Redesigning a minibinder for a NIPSNAP family protein

The target is a NIPSNAP family protein from Actinomycetes.

Target sequence: MIVELRRYTLRPGRRDELIDLFDREFVDSQEQVGMSVLGRFRDLDRPDMFVWLRGFPDMALRGRALREFYSGPVWKEHGPAANATMLDSDDVLLLRAVVPPPAWPAATLTATIWYRDRPFDAAFTAWFTAQDSGALAVLTTEYAENNFPPLPVREGEHAFVWFTAATPRLTPPDHFEIVKTEQLRLSR

Starting minibinder: SLSMSEAELRERWKRMSFEELLEEAFELWEASMGGDSEADAEFFDLLFFLTKEERAEFRRRRAERRR

All structures and binding effects described here are computed predictions, not laboratory measurements.

What happens when L47Y puts a tyrosine in the binder's third helix, where leucine rests against target P150? Predicted affinity falls sharply, and the starting design remains the incumbent, the best so far. The variant cannot be placed reliably on the target, so its contacts are unknown, but the ring may be too bulky for this spot.

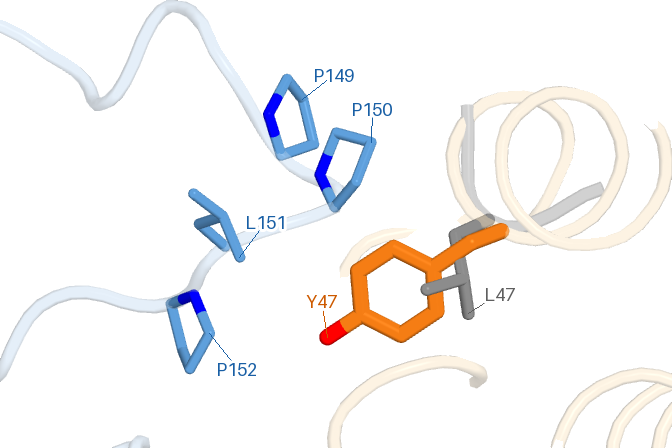
L47Y overlaid on the earlier pose near target P149, P150, L151 and P152, with the old side chain gray, the new one orange and target residues blue. Only one of the repeated predictions is pictured each time, with dashes for its possible hydrogen bonds; some don't hold up in repeat predictions, and the text doesn't count them.

How does L47I fare at the same contact with target P150? It is expected to enhance affinity and becomes the incumbent. Isoleucine touches both target P149 and P150, suggesting that its branching suits these nonpolar rings. Elsewhere, binder R66 gains a salt bridge to target D88, while binder K52 loses its bridge to target E155 and binder R59 loses its hydrogen bonds to the prolines' backbone.

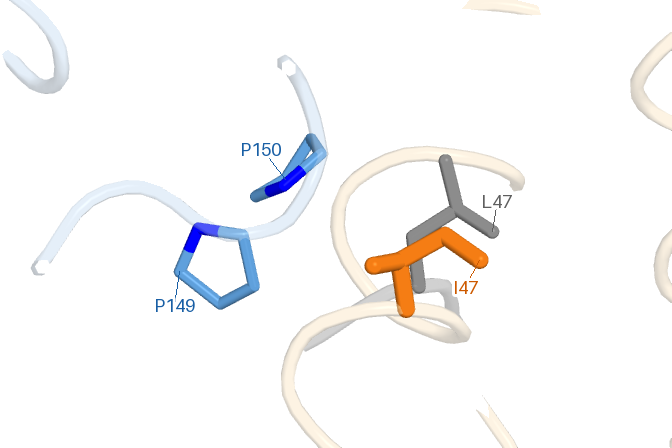
L47I beside target P149 and P150.

What about D40E, F48Y and R66Y together? In the binder's third helix, D40 hydrogen-bonds to target W75 and N83, and F48 lies against target R67, F148, P149 and P150. In its fourth, R66 pairs with target D88 and D90 and bonds to the L87 backbone. Predicted affinity falls. E40 and Y48 keep their partners, and Y48 adds a hydrogen bond to target R67, but Y66 makes no lasting contact, so it is the likeliest culprit.

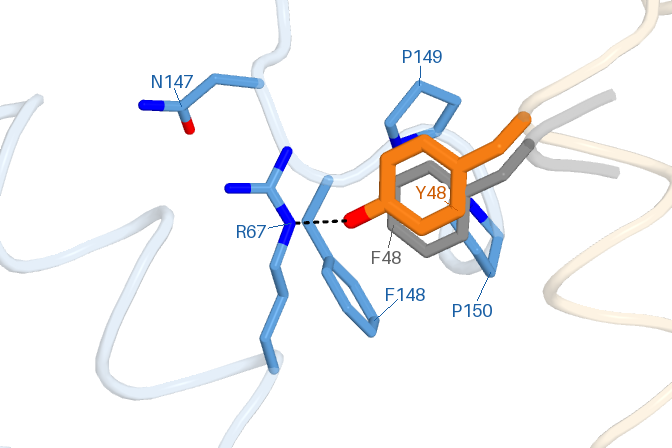
F48Y among target R67, N147, F148, P149 and P150.

Can leucine stand in for the ring that spans target R67 and F148 through P150? F48L alone is predicted to be very harmful. L48 reaches only the prolines, probably because it lacks the broad aromatic face that can lie against an arginine or another ring.

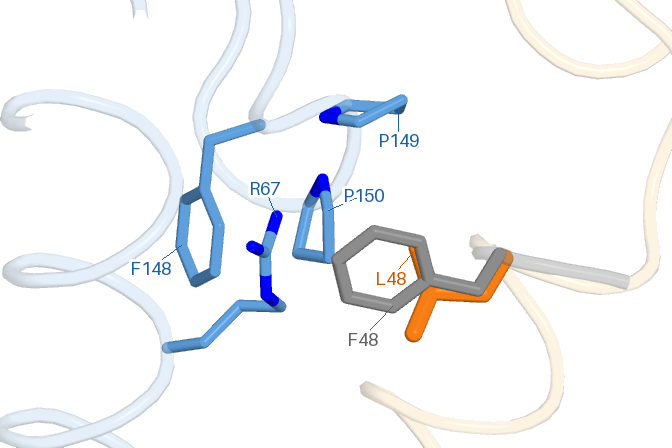
F48L with target R67, F148, P149 and P150.

What if D40V changes the binder's link to target W75 and N83, while R62K changes a fourth-helix salt bridge to target D90? The pair is expected to reduce affinity. K62 keeps the bridge, whereas V40, whose side chain cannot hydrogen-bond, loses steady contact. That points toward position 40, though neither substitution is tested alone.

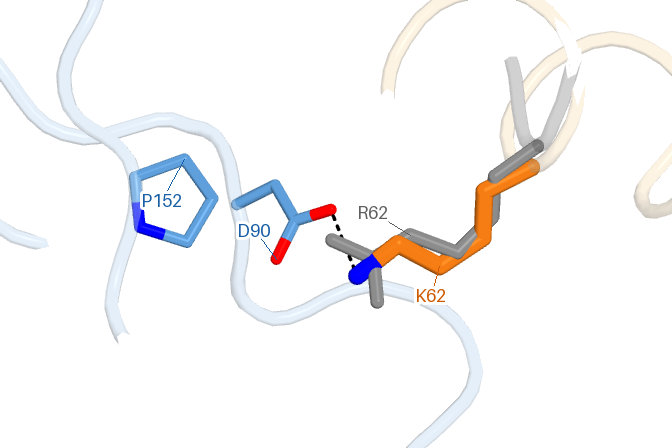
R62K near target D90 and P152.

How do S32A, F48L and R55Q combine? Binder S32, in the second helix, hydrogen-bonds to target N83, F48 covers the patch around target F148, and fourth-helix R55 leans on target P149. Predicted affinity falls. A32 only grazes N83, Q55 still meets P149, and L48 holds just P150. Losing the aromatic ring is again a plausible cause.

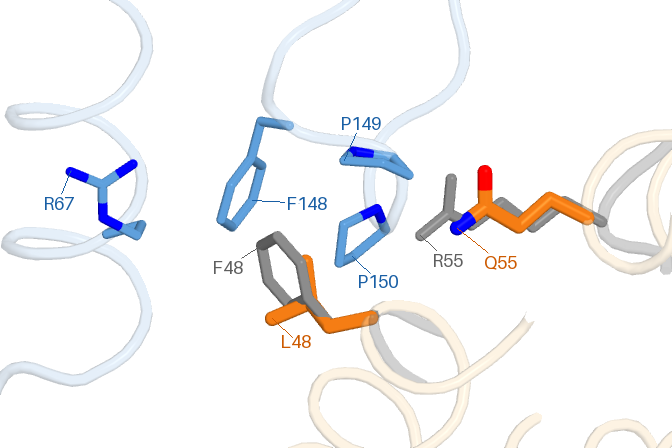
F48L and R55Q beside target R67, F148, P149 and P150.

What does R66Y do by itself, at the arginine that engages target L87, D88 and D90? It is predicted to be harmful. Tyrosine finds no stable partner, which suggests that this acidic loop favors a positive charge. This substitution could also account for the earlier result with D40E and F48Y.

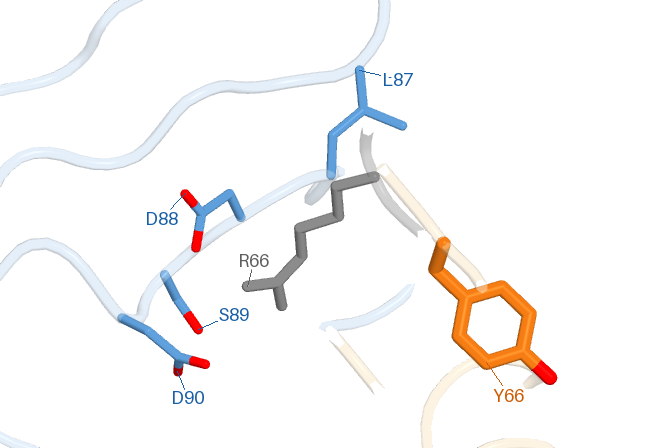
R66Y near target L87, D88, S89 and D90.

Suppose M33H, D40S and F44L arrive together: what then? Binder M33, in the second helix, touches target N83 and M86, D40 bonds to target W75 and N83, and third-helix F44 sits against target Y70, F148 and P150. Predicted affinity falls steeply. H33 retains only N83, S40 scarcely reaches W75, and L44 lets go of F148. With contacts thinning at every site, no single substitution can be blamed.

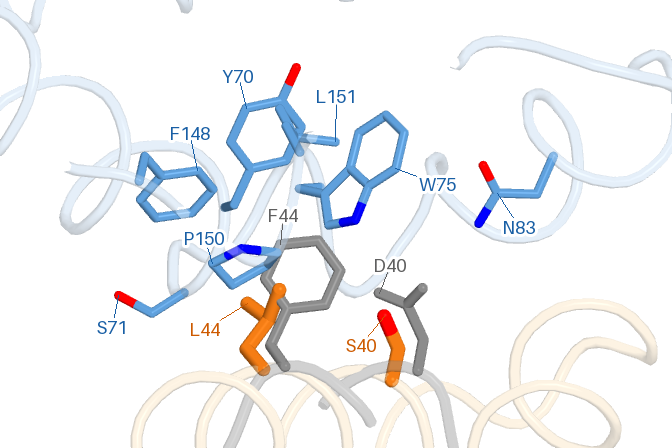
F44L and D40S with target Y70, S71, W75, N83, F148, P150 and L151.

What comes of pairing F48L, at the patch around target F148, with R59K, at a fourth-helix arginine resting on target P152? This round is expected to reduce affinity. K59 keeps P152 and adds a hydrogen bond to the backbone of target V153, but that apparently cannot make up for L48 losing target R67 and F148.

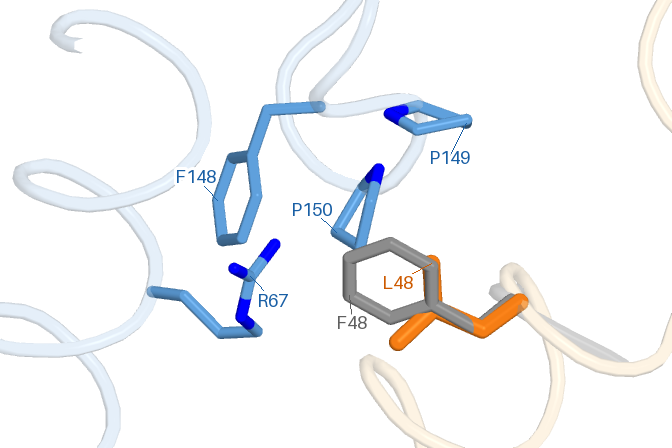
F48L against target R67, F148, P149 and P150.

How does S32A, at the serine bonded to target N83, fare alongside L50M, in a binder loop with no regular target contact? Predicted affinity rises, and both substitutions join L47I in the incumbent. A32 hardly touches N83 and M50 gains no steady partner, so the contacts do not explain the gain. Alanine's preference for helices is one possibility.

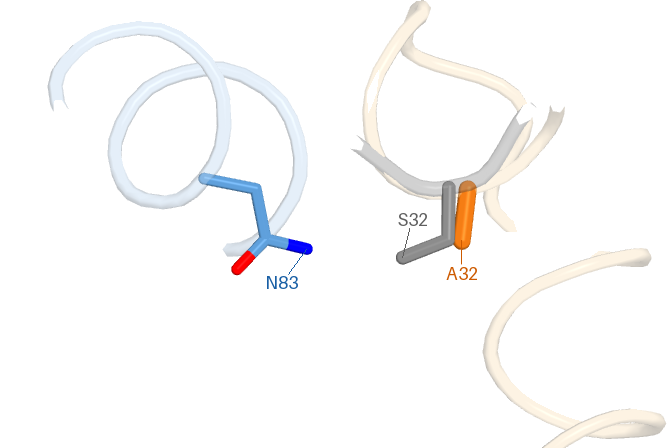
S32A beside target N83.

What follows from D40E, at the hydrogen bonds to target W75 and N83, plus R59A, at the contact with target P152? The pair is predicted to be harmless but no real help, and the incumbent stays. E40 keeps its bonds and also presses against W75, while A59 loses touch with the target. Both may be tolerated, or their effects may cancel.

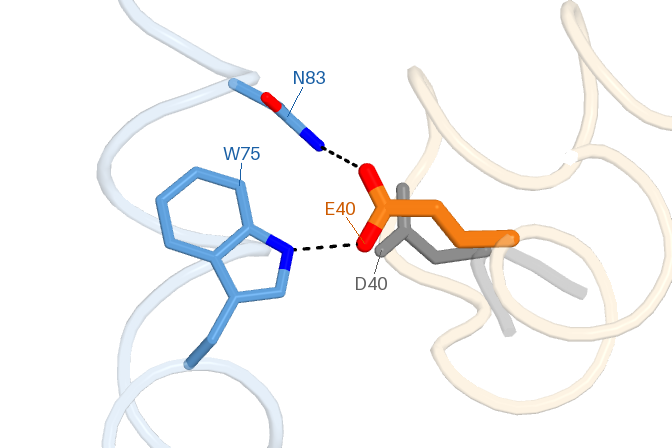
D40E with target W75 and N83.

And A39S, F44I and R59Y? Binder A39, in the third helix, has no steady partner, F44 meets target Y70, F148 and P150, and R59 meets target P152. The set is predicted to be helpful and is carried forward as the incumbent. S39 stays out of contact, and I44 keeps Y70 and P150. Y59 lies against P152 and hydrogen-bonds to the backbone of target P149 and P150, while binder S37 gains a bond to the backbone of target K76. Tyrosine's ring and hydroxyl plausibly suit this proline-rich loop, but the credit belongs to the group.

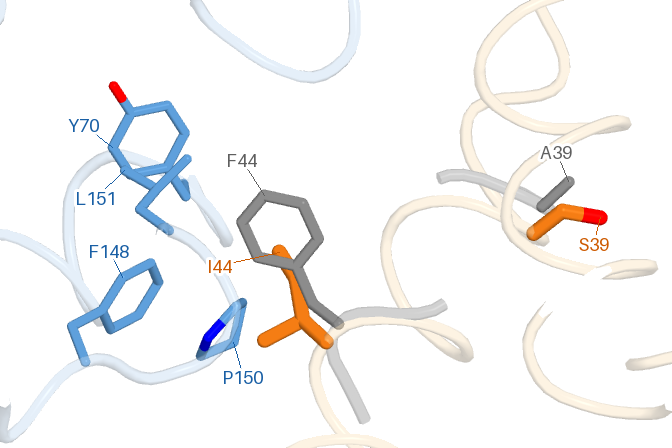
F44I and A39S near target Y70, F148, P150 and L151.

How does this incumbent take F48L, at the patch around target F148, with R66K, at the salt bridges to target D88 and D90? Predicted affinity falls. K66 preserves the bridges but no longer nestles against D88, and L48 keeps target R67 and the prolines while losing F148. Earlier rounds make F48L the stronger suspect.

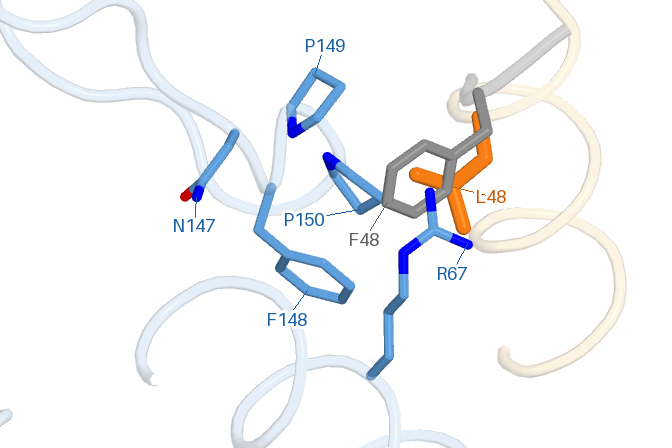
F48L amid target R67, N147, F148, P149 and P150.

What if F48L, at that same patch, comes with E24H, at a second-helix position without steady target contact? The combination is expected to reduce affinity. H24 finds no partner, L48 now keeps target F148 but loses target R67, and binder S37 loses its bond to target K76. Leucine seems unable to cover the whole patch at once.

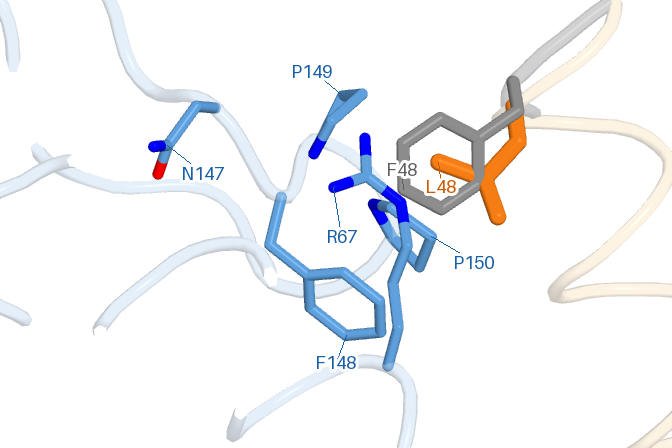
F48L alongside target R67, N147, F148, P149 and P150.

What do G35L, D40L and R55L do together? Binder G35, in a loop, brushes target P80, D40 bonds to target W75, and R55 rests on target P149. A large fall in affinity is predicted. No dependable bound arrangement emerges, so the cause is uncertain. Replacing a flexible glycine may strain the loop, and L40 cannot supply aspartate's hydrogen bond.

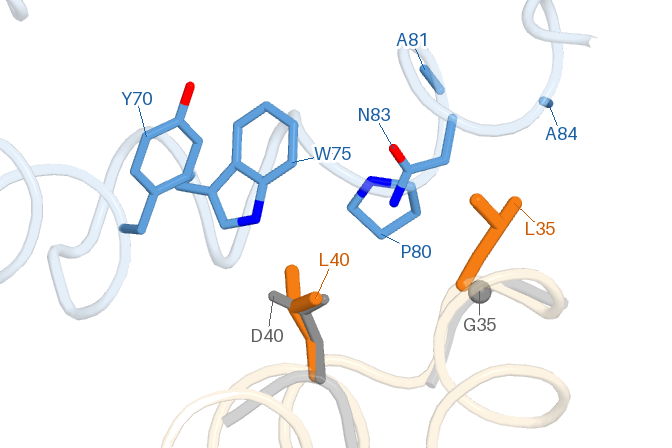
D40L and G35L overlaid on the earlier pose near target Y70, W75, P80, A81, N83 and A84.

How about R10K in the binder's first helix, F26A in its second and R67Q at its tail, where none of the old residues holds a target contact? Predicted affinity is essentially unchanged, and the incumbent stands. The replacements make no lasting contacts either, which probably explains the result.

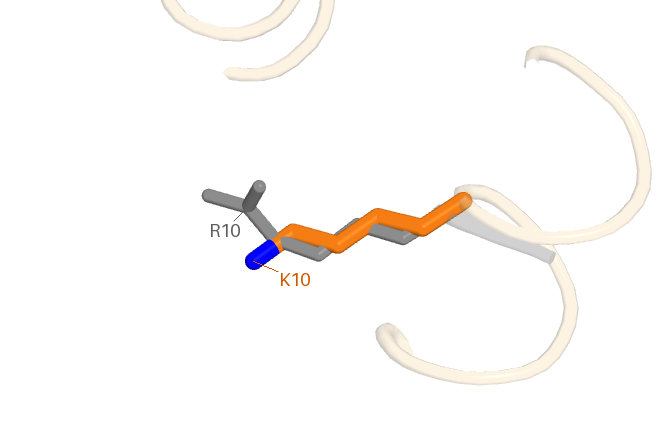
R10K, with no target residue close enough to draw.

What does F48L alone do to this incumbent, whose F48 still meets target R67, F148, P149 and P150? It is predicted to be harmful. L48 retains only the prolines, and binder S37 trades its backbone bond with target K76 for a contact with target P80. The ring's wider reach again appears to matter.

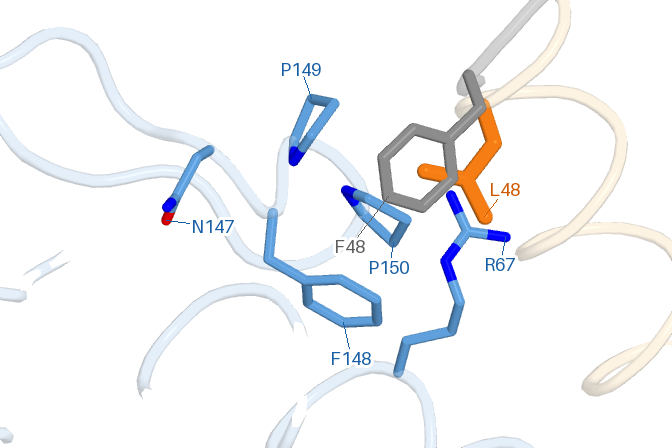
F48L shown with target R67, N147, F148, P149 and P150.

The best design overall carries S32A, A39S, F44I, L47I, L50M and R59Y. Its interface is modelled with confidence, and its predicted affinity is far above that of the start.

Final sequence: SLSMSEAELRERWKRMSFEELLEEAFELWEAAMGGDSESDAEFIDLIFFMTKEERAEFYRRRAERRR

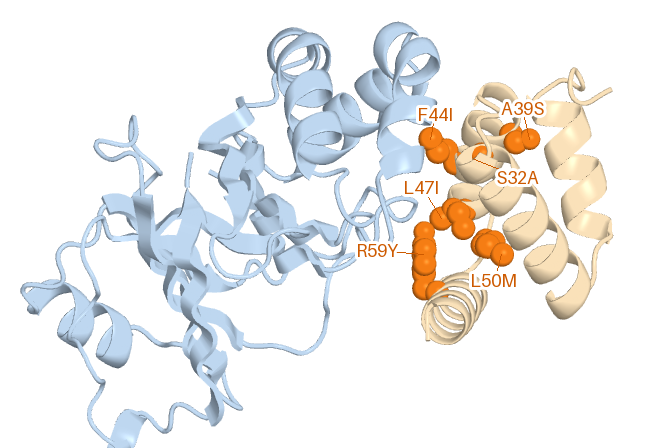
The final complex, with the target pale blue, the binder pale orange and side chains that differ from the start as orange spheres.

The predictions favor a binder that fits closely around the target's loop from F148 to P152. The clearest preference is for phenylalanine at binder position 48, which also reaches target R67. Isoleucine is favored at binder position 47, against the prolines. Binder I44, on target Y70 and P150, and Y59, bonded to the loop's backbone, are supported only as part of a group, and binder R55 adds a contact with target P149.

Around this core, the predictions favor an acidic hydrogen-bond acceptor at binder position 40 for target W75, and positive charges at binder positions 62 and 66 for the target's D88 and D90 loop, with the firmest evidence at 66. Binder M33 and S37 complete the interface at target N83 and K76. The substitutions to avoid are leucine at 48, tyrosine at 47 or 66 and, less certainly, any that remove the acidic group at 40.